The binder covered a patch of the copper-binding protein MbnP-like domain-containing protein from Pontibacter where several strands meet two loops. The strands carry acidic side chains, glycines and an isoleucine. One loop alternates tryptophan with aspartate, and the other presents two alanines and a methionine.

Target sequence: MKKHFSTLQLYRLLLLALVFPLLTSCNDDDEETTPSADVTVQFRNLVAGQNITLGQTYTSPSGDTYTVEDFKYYISNVKLLNANGDVVYTEPESYHLINETAGNTAFTLAGVPAGSYSKIAFSMGVDEARNHSTDQEGDLDPSSDMVWDWDTGYKFLLLEGTYTGDADAGGLIFHIGQDENYTTFTMPLESPLTIRTKSGYTLQVSTELNALFQQPNLIDFDEMNAAMGGENARKIVENYTAGFFSVAELK

Starting minibinder, 94 residues: MKRKPYMTDENVDFMVAKYLEIAEKLVKKGDVDVEDLMGLVREVIGLTEDVIGESEEFKEIYERYEKALEEEDPEEILKALREIAELWKRKRGE

Modelled complex:
Amino acid sequence: MKKHFSTLQLYRLLLLALVFPLLTSCNDDDEETTPSADVTVQFRNLVAGQNITLGQTYTSPSGDTYTVEDFKYYISNVKLLNANGDVVYTEPESYHLINETAGNTAFTLAGVPAGSYSKIAFSMGVDEARNHSTDQEGDLDPSSDMVWDWDTGYKFLLLEGTYTGDADAGGLIFHIGQDENYTTFTMPLESPLTIRTKSGYTLQVSTELNALFQQPNLIDFDEMNAAMGGENARKIVENYTAGFFSVAELK
Amino acid sequence: MKRKPYMTDENVDFMVAKYLEIAEKLVKKGDVDVEDLMGLVREVIGLTEDVIGESEEFKEIYERYEKALEEEDPEEILKALREIAELWKRKRGE
């Protein structure tokens, strides 16, 4: 009784051969994914939902007329978080001057691992460890005109312009800094950033400049047209802590 | 460093007072780097020179400031800065 195992073994070998091409097709799935990608963070500075135009006349929340002539701020210590709230990506040497006046409003997060991210964290300003060093390069170079001195440190946000109120007219001079005013934000993404198949991604961070001038503190430029430390600076910090940034992916 | 077109005399008053306050804190703290004081003086001169820069009184203050820099004398640098601020206040109304 010579067994017909040879024909049954041939079918089993053919089935193994068919599985072999399927295992090779798994390599094609690996080629469709990326282990990491760069993420562009693009800032858009808005007044009442419209892209800022320097020198254009706007209306403040208190009803004053104003212009913006110079607008700059530091974004630092950028992190990306997954849906569980875990920090999955931490940007090294994370200091970026967003300079509307010079048109420098974007930066790149290099090598963000493949995965899904539901939040971005960053700070407004320069952390205490870096805020008092004179030996700085890149966006922290003192030639940026964002430095008071090594003891006081950097200006975290600078807004200069003009106003016309009910009683007065003049310049707007808001220079916000000092260690007590360093503020960290954790912002939800409107939809998850999923890094998988394409080579580059963009997050848009929008700012609303009128948020600097209200809630919790209504700023009337007839009463407060300048801040450089102290209570006036803290009022601006409280305002942008409560609402200034929003974040969405640009697809 | 120059005064911007949108800055009023009152804006310059505010900024000069704040830079002087910073300089006073640095000197009071001690162990101050004179290069930090130089930066503050440069800012104040830039804000005020359109009014005070051609006066003989400013030239005399500036000479004392330069000597204080050479001698690395923070208290004399601060004194010169106070004198610049006082000169600005007198002259800005003329």
């Amino acid at each position: 009784m010579k067994k017909h195992f040879s024909t049954l073994q041939l079918y089993r070998l053919l089935l193994l051969a068919l599985v072999f091409p399927l295992l090779t097709s798994c390599n094609d799935d690996d080629e469709e994914t990326t282990p990491s990608a760069d993420v562009t963070v693009q800032f858009r500075n808005l007044v009442a939902g419209q892209n800022i135009t320097l020198g254009q006349t706007y209306t403040s929340p208190s009803g004053d007329t104003y212009t913006v002539e110079d607008f700059k701020y530091y974004i630092s210590n950028v992190k990306l978080l997954n849906a569980n709230g875990d920090v999955v990506y931490t940007e090294p040497e994370s200091y970026h001057l967003i300079n509307e006046t010079a048109g420098n409003t974007a930066f790149t997060l290099a090598g963000v691992p493949a995965g899904s991210y539901s939040k971005i964290a960053f700070s407004m300003g320069v952390d205490e460890a870096r805020n008092h060093s004179t030996d700085q390069e890149g966006d922290l170079d003192p030639s940026s005109d964002m430095v008071w001195d090594w003891d006081t440190g950097y200006k975290f946000l600078l807004l200069e312009g003009t106003y016309t109120g009910d009683a007065d007219a003049g310049g707007l001079i808001f220079h916000i800094g000092q260690d007590e005013n360093y503020t960290t934000f954790t912002m939800p993404l409107e939809s998850p950033l999923t890094i998988r198949t394409k080579s580059g991604y963009t997050l848009q961070v929008s700012t609303e400049l009128n948020a600097l001038f209200q809630q919790p503190n209504l700023i009337d430029f007839d009463e407060m047209n300048a801040a450089m430390g102290g209570e006036n600076a803290r009022k601006i910090v409280e305002n942008y802590t409560a609402g200034f940034f929003s974040v969405a992916e640009l697809k | 460093m120059k005064r911007k077109p949108y800055m009023t005399d009152e804006n310059v008053d505010f900024m000069v007072a704040k830079y002087l306050e910073i300089a006073e804190k640095l000197v009071k703290k001690g162990d101050v780097d004179v290069e930090d004081l130089m930066g503050l003086v440069r800012e104040v001169i830039g804000l005020t020179e359109d009014v005070i820069g051609e006066s003989e009184e400013f030239k005399e203050i500036y000479e004392r400031y330069e000597k204080a820099l050479e001698e690395e004398d923070p208290e004399e640098i601060l004194k010169a800065l106070r004198e610049i601020a006082e000169l600005w206040k007198r002259k800005r109304g003329e």

Every structure and binding outcome described here was computed rather than measured. The binder met the strands with its N-terminal loop and laid its first helix across both target loops. Each variant carried mutations in the template, meaning the best binder so far, and was compared with it. Mutations were kept only where a new template is announced.

The first variant changed isoleucine 22 to lysine and leucine 40 to serine. Ile22, in the first helix, had grazed target Trp148, Asp149 and Thr152, and Leu40, in the second, had brushed Trp148. With these mutations in place, the binder was predicted to underperform the template by far. No reliable pose emerged. Polar replacements may have disrupted hydrophobic packing, either at the interface or between the helices.

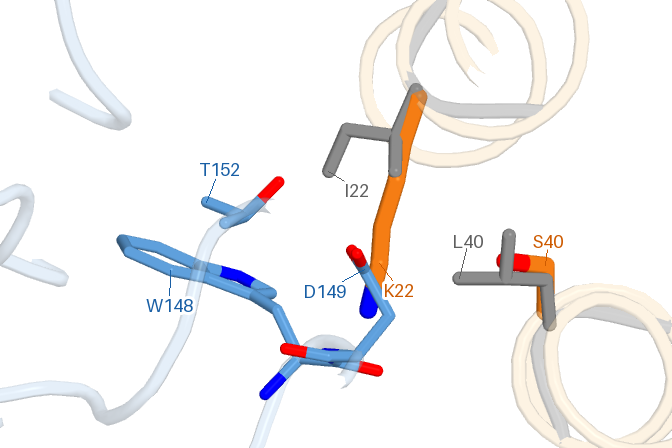
Isoleucine 22 to lysine and leucine 40 to serine, overlaid on the template pose, with old side chains gray, new ones orange, and target Trp148, Asp149 and Thr152 blue. Here and below, any dashes link polar atoms that lie close in one sampled model; a bond that most other predictions lack is treated as absent in the text.

Next came lysine 4 to arginine and aspartate 36 to glutamine. Lys4 had lightly touched target Glu160, while Asp36, in the second helix, had rested on target Asp149 and Trp150. When these mutations were made, predicted binding went down sharply. The variant could not be placed with confidence, so contacts offered no explanation.

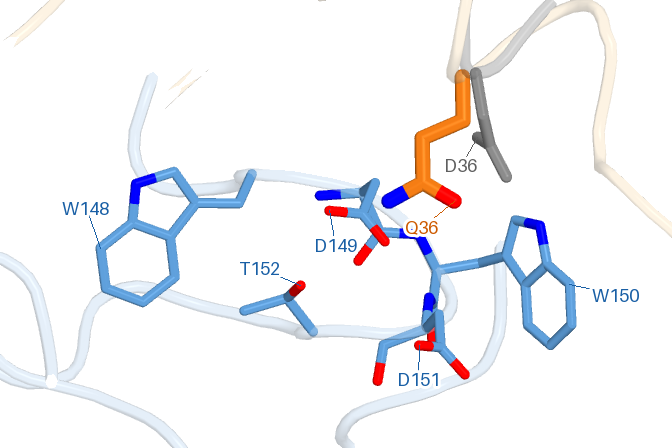
Aspartate 36 to glutamine, overlaid on the template pose beside target Trp148 through Thr152.

Glutamate 10 to aspartate accompanied lysine 18 to phenylalanine, both in the first helix. Glu10 had lacked a lasting partner, and Lys18 had lain against target Met228. According to the prediction, the pair made the binder far better at holding the target, and this became the template. Phe18 reached both Trp148 and Met228 of the target, binder Ile22 settled onto target Thr152, and Asp10 stayed free. An aromatic ring probably suited those hydrophobic neighbors better than a charged lysine.

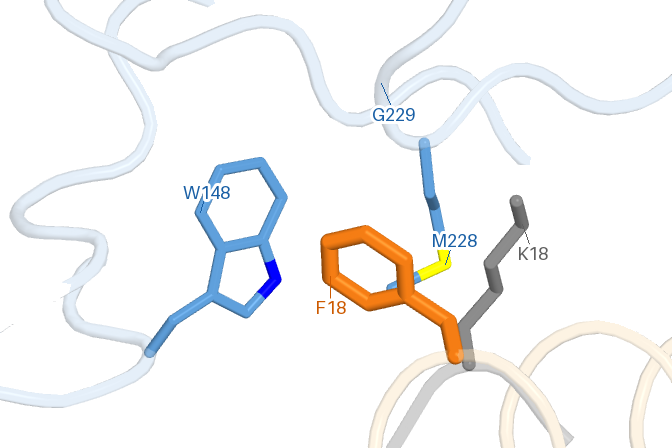
Lysine 18 to phenylalanine, with target Trp148, Met228 and Gly229.

Tyrosine 6 to phenylalanine was paired with glycine 39 to asparagine. Tyr6 had lain across target Glu69, Glu160, Gly161 and Thr162, hydrogen-bonding to Glu160; Gly39, in the second helix, had made no regular contact. The variant's computed binding was judged far worse. The pose shifted, Phe6 left the surface, and Asn39 met target Trp148 and bonded to the Met228 backbone. Binder Phe14 and Tyr19 lost that methionine. Either the missing hydroxyl or the added side chain could have driven the shift.

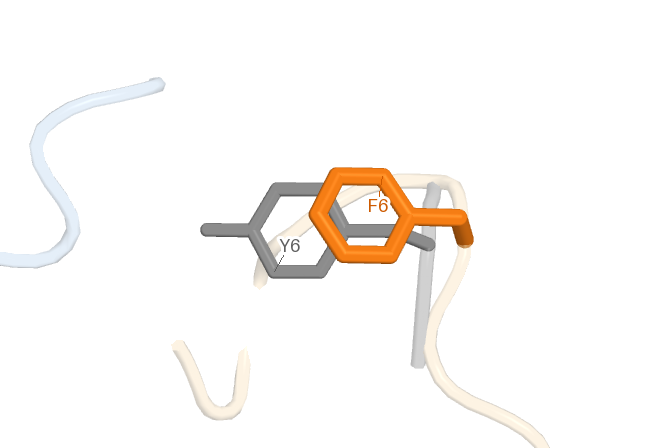
Tyrosine 6 to phenylalanine, with the template overlaid on the new pose and no target residue near enough to draw.

Another variant combined asparagine 11 to serine with aspartate 36 to tyrosine. Asn11 had touched target Ile173 and bonded to the Gly171 backbone. Asp36 had bonded to the backbone of target Trp150, close to the like-charged Asp149. In predicted binding, this variant was impaired. Ser11 kept only Ile173 and Tyr36 only Trp150. Losing both hydrogen bonds may have outweighed any relief from charge repulsion.

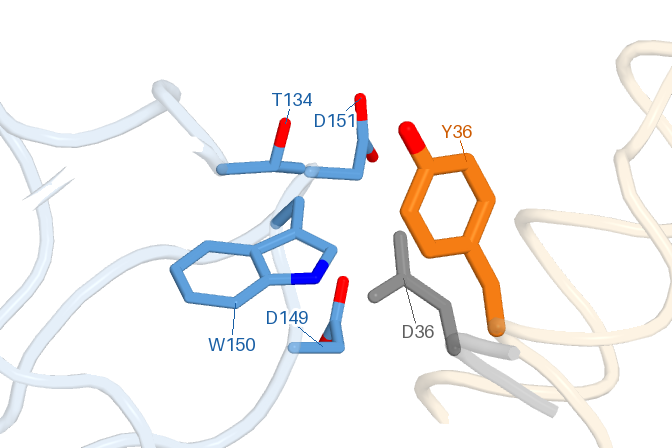
Aspartate 36 to tyrosine, with target Asp149, Trp150 and Asp151.

Phenylalanine 14 to tyrosine and leucine 26 to glutamine both altered the first helix. Phe14 had covered target Ala226, Ala227 and Met228, and Leu26 had leaned on target Asp151. With both in place, the modelled binder appeared to underperform the template. Tyr14 kept its neighbors and added a hydrogen bond to the Met228 backbone, while Gln26 bonded to target Asp149. Polar groups must shed water to form such bonds, a cost these perhaps failed to repay.

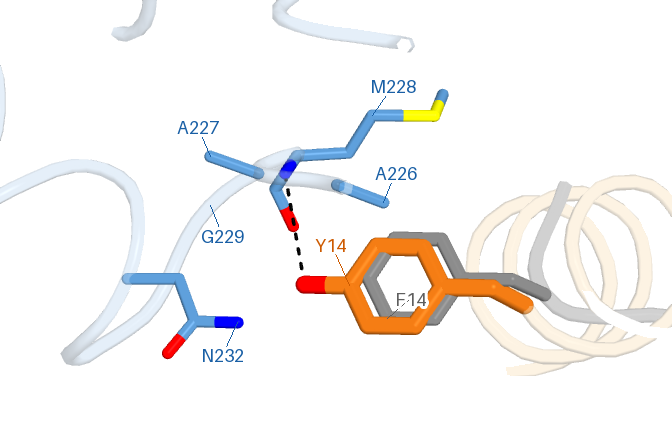
Phenylalanine 14 to tyrosine, with target Ala226, Ala227 and Met228.

Asparagine 11 to valine and aspartate 36 to glycine replaced the side chains that had bonded to the target backbone at Gly171 and Trp150. When they were introduced, predicted binding went up, and the variant became the template. Val11 nestled against target Gly171 and Ile173, while Gly36 had no lasting contact. Binder Thr8 gained a hydrogen bond to the Gly171 backbone, and binder Asp10 gained one to target Asn225. Repulsion from target Asp149 disappeared, as did that between binder Glu43 and target Asp145. Nonpolar packing and reduced repulsion may both have helped.

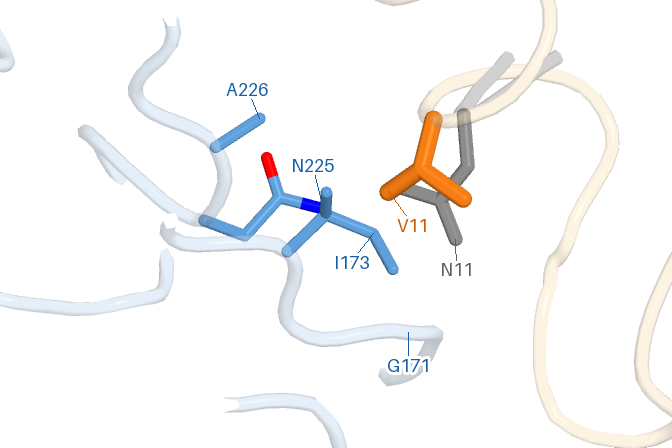
Asparagine 11 to valine, with target Gly171, Ile173 and Asn225.

Tyrosine 6 to phenylalanine was then combined with phenylalanine 14 to glutamate. Tyr6 had bonded to target Glu160, and Phe14 had spanned target Ala226 through Met228. Modelling indicated that the pair made the binder worse at holding the target. Phe6 stayed on the strands without that bond, and Glu14 retained only Ala226. Either loss might have mattered, despite new salt bridges from binder Lys4 to target Asp70 and Glu160.

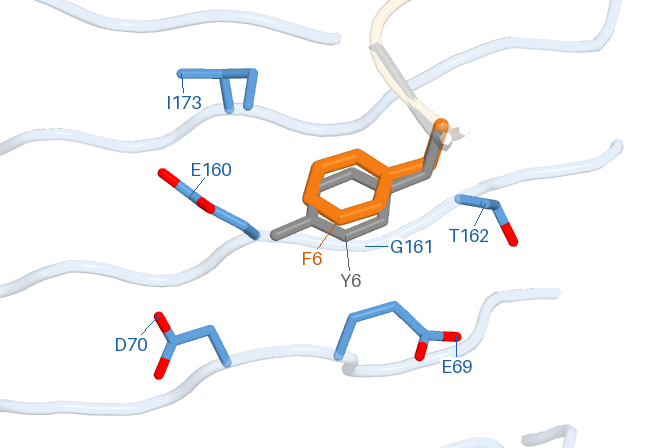
Tyrosine 6 to phenylalanine, with target Glu69, Glu160 and Thr162.

Phenylalanine 14 to isoleucine came with methionine 15 to valine. Beside Phe14 on the target's methionine loop, Met15 had bridged target Ile173 and Met228. Against the template, predicted binding was judged worse. Ile14 reached only Ala226 and Val15 only Met228. These beta-branched residues have less reach, and valine is a poor helix former, so packing or helix stability may have suffered.

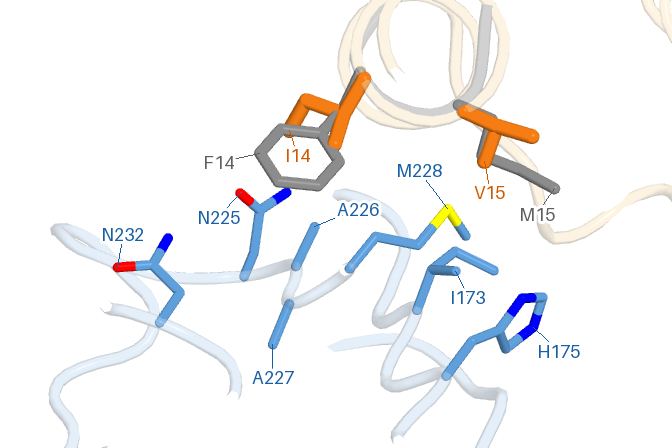
Phenylalanine 14 to isoleucine and methionine 15 to valine, with target Ile173, Ala226 and Met228.

Aspartate 33 to isoleucine was tried with glycine 36 to lysine. Asp33, in the loop between the helices, had skimmed target Trp150, and Gly36 had no partner. Computed binding was impaired. Ile33 made no stable contact, and Lys36 formed a salt bridge with target Asp151. These contacts did not readily explain the decline.

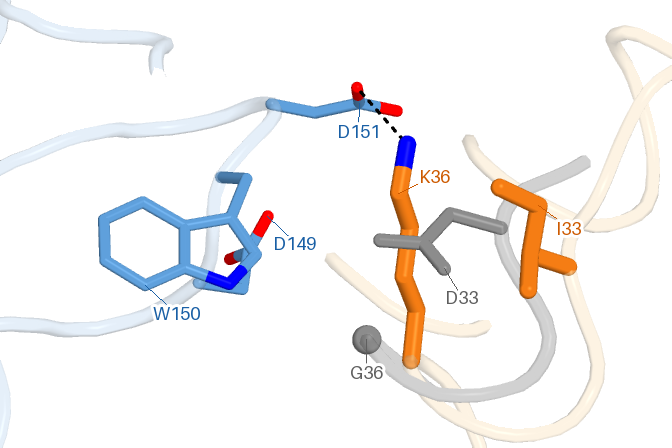
Glycine 36 to lysine and aspartate 33 to isoleucine, with target Asp149, Trp150 and Asp151.

Methionine 1 to aspartate joined phenylalanine 14 to aspartate. Met1 had been free of the target, whereas Phe14 had covered target Ala226 through Met228. With both aspartates in place, the binder was predicted to roughly match the template, which was retained. Asp1 stayed free, Asp14 touched only Ala226, and binder Tyr19 lost Met228. The ring at position 14 therefore seemed less important than its contacts suggested, unless Asp1 somehow compensated.

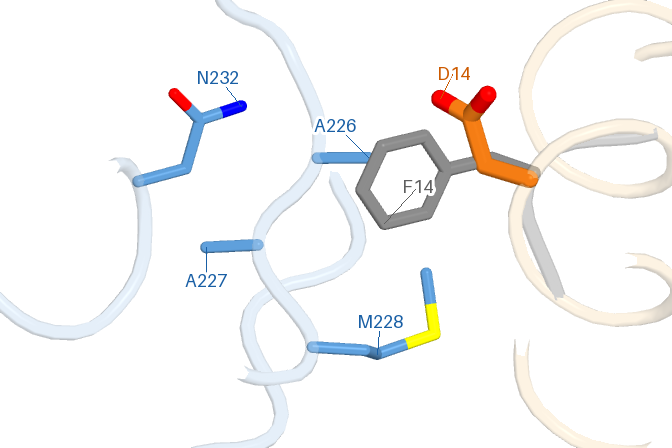
Phenylalanine 14 to aspartate, with target Ala226, Ala227 and Met228.

Methionine 1 to asparagine and tyrosine 6 to arginine changed the free terminus and the ring lying on target Glu69, Glu160 and Gly161. When they were made, expected binding fell steeply. No dependable pose was found. Arginine complements acids in charge, but it may have been a poor substitute for the shape of tyrosine.

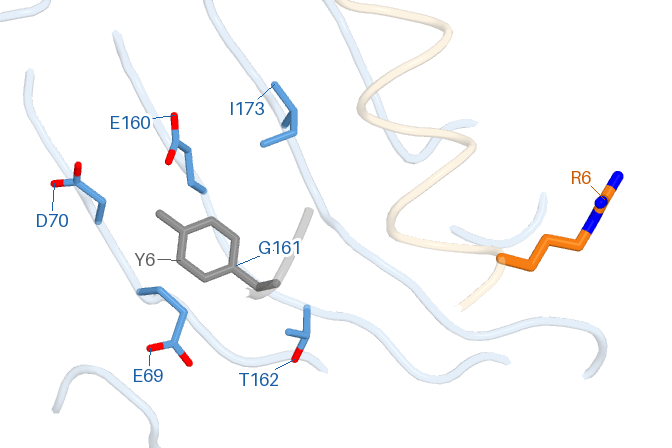
Tyrosine 6 to arginine, overlaid on the template pose near target Glu69, Asp70 and Glu160.

Tyrosine 6 to asparagine was coupled with isoleucine 22 to glutamine. Tyr6 had bonded to target Glu160, and Ile22 had pressed against target Trp148 and Thr152. According to the prediction, the binder became far worse at holding the target. Asn6 bonded to target Glu69 and the backbones of Gly161 and Gly171, while Gln22 merely brushed target Thr152 and Gln178. The new polar bonds apparently could not replace the lost packing.

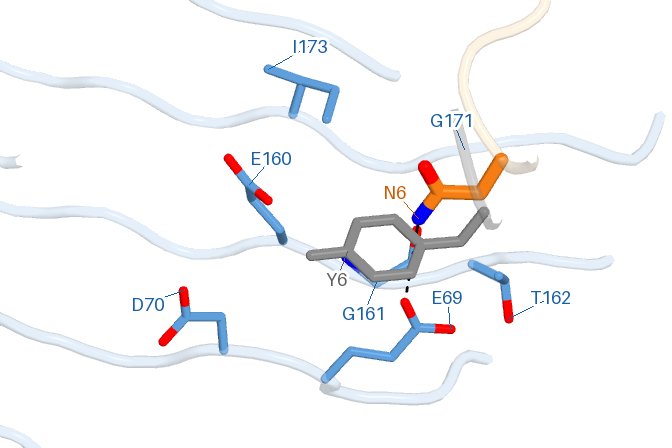
Tyrosine 6 to asparagine, with target Glu69, Gly161 and Gly171.

Aspartate 10 to methionine went with isoleucine 22 to tyrosine. Asp10 had bonded to target Asn225, and Ile22 had sat on target Trp148 and Thr152. Modelled binding was judged far worse than the template's. Met10 lost contact, and binder Thr8 lost its bond to target Gly171. Tyr22 bonded to target Asp151 and Thr152 but left Trp148, perhaps because it was too bulky for isoleucine's place.

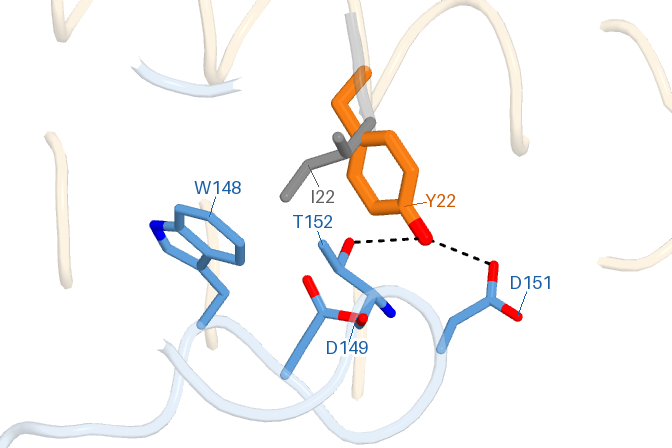
Isoleucine 22 to tyrosine, with target Trp148, Asp151 and Thr152.

Isoleucine 22 to tyrosine was also paired with tyrosine 19 to isoleucine. Both old residues had touched target Trp148, and Tyr19 had reached target Met228 too. In predicted binding, the variant was severely impaired. Ile19 disengaged, Tyr22 held only target Thr152, and binder Phe18 also lost Trp148. Uncovering that tryptophan was the likely cost.

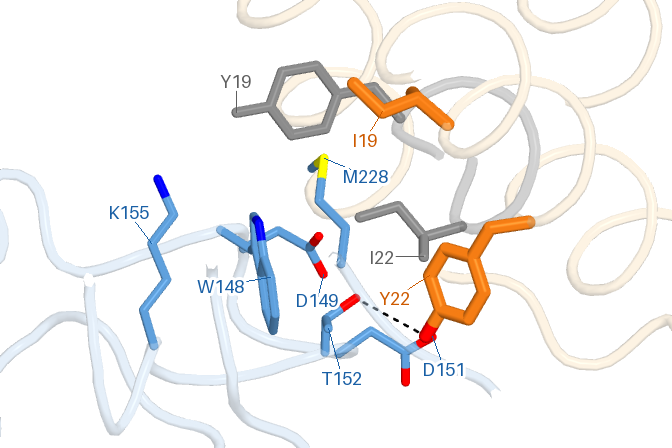
Isoleucine 22 to tyrosine and tyrosine 19 to isoleucine, with target Trp148, Thr152 and Met228.

Tyrosine 6 to asparagine and aspartate 33 to phenylalanine replaced the ring bonded to target Glu160 and the acid grazing target Trp150. With these in place, the binder was predicted to fall far short of the template. Its placement was uncertain, though the other position 6 variants made the missing tyrosine a plausible cause.

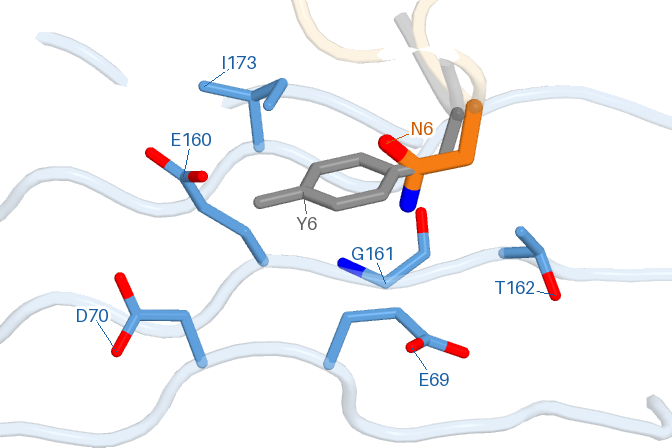
Tyrosine 6 to asparagine, overlaid on the template pose near target Glu69, Glu160 and Gly161.

Phenylalanine 18 to lysine was combined with aspartate 33 to asparagine. Phe18 had bridged target Trp148 and Met228, and Asp33 had just reached target Trp150. When these mutations were made, computed binding dropped sharply. Lys18 kept only Met228, although Asn33 settled against Trp150. This mirrored the earlier gain with Phe18, again suggesting that its ring mattered, though neither variant isolated it.

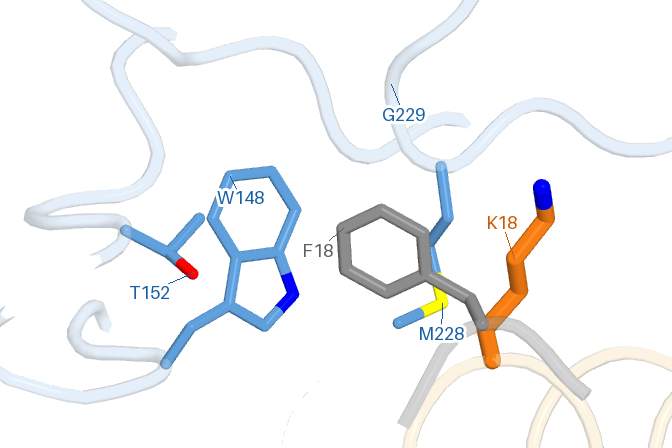
Phenylalanine 18 to lysine, with target Trp148, Thr152 and Met228.

The best design overall carried glutamate 10 to aspartate, asparagine 11 to valine, lysine 18 to phenylalanine and aspartate 36 to glycine. It had a confidently modelled interface and was predicted to bind far better than the start.

Its sequence: MKRKPYMTDDVVDFMVAFYLEIAEKLVKKGDVDVEGLMGLVREVIGLTEDVIGESEEFKEIYERYEKALEEEDPEEILKALREIAELWKRKRGE

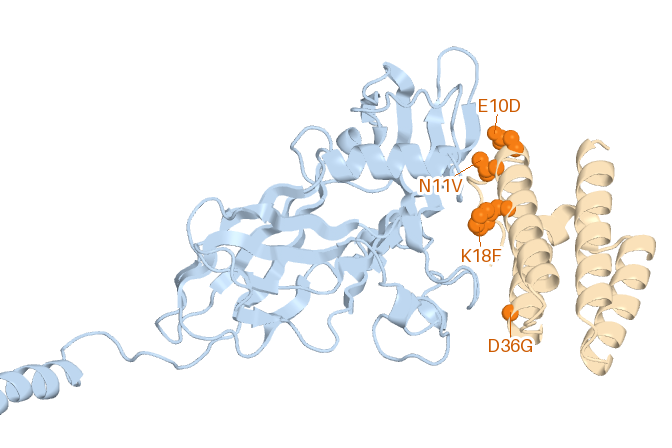
The final complex, with the target pale blue, the binder pale orange, and side chains differing from the start as orange spheres.

Because mutations came in pairs, preferences at single positions remained inferences. The predictions favored a hydrophobic first-helix face, with Phe18, Tyr19 and Ile22 around target Trp148 and both rings reaching target Met228. They favored nonpolar Val11 and Met15 against target Ile173, and tyrosine at binder position 6, offering the strands both a ring and a hydroxyl. At the edges, binder Thr8, Asp10 and Lys29 supplied polar partners for target Gly171, Asn225 and Asp151. Binder position 36 fared best as glycine, while position 14 could apparently do without its ring. The predictions disfavored replacing Tyr6, putting lysine at 18, placing polar or bulky residues at 22, and trading hydrophobic packing for extra hydrogen bonds.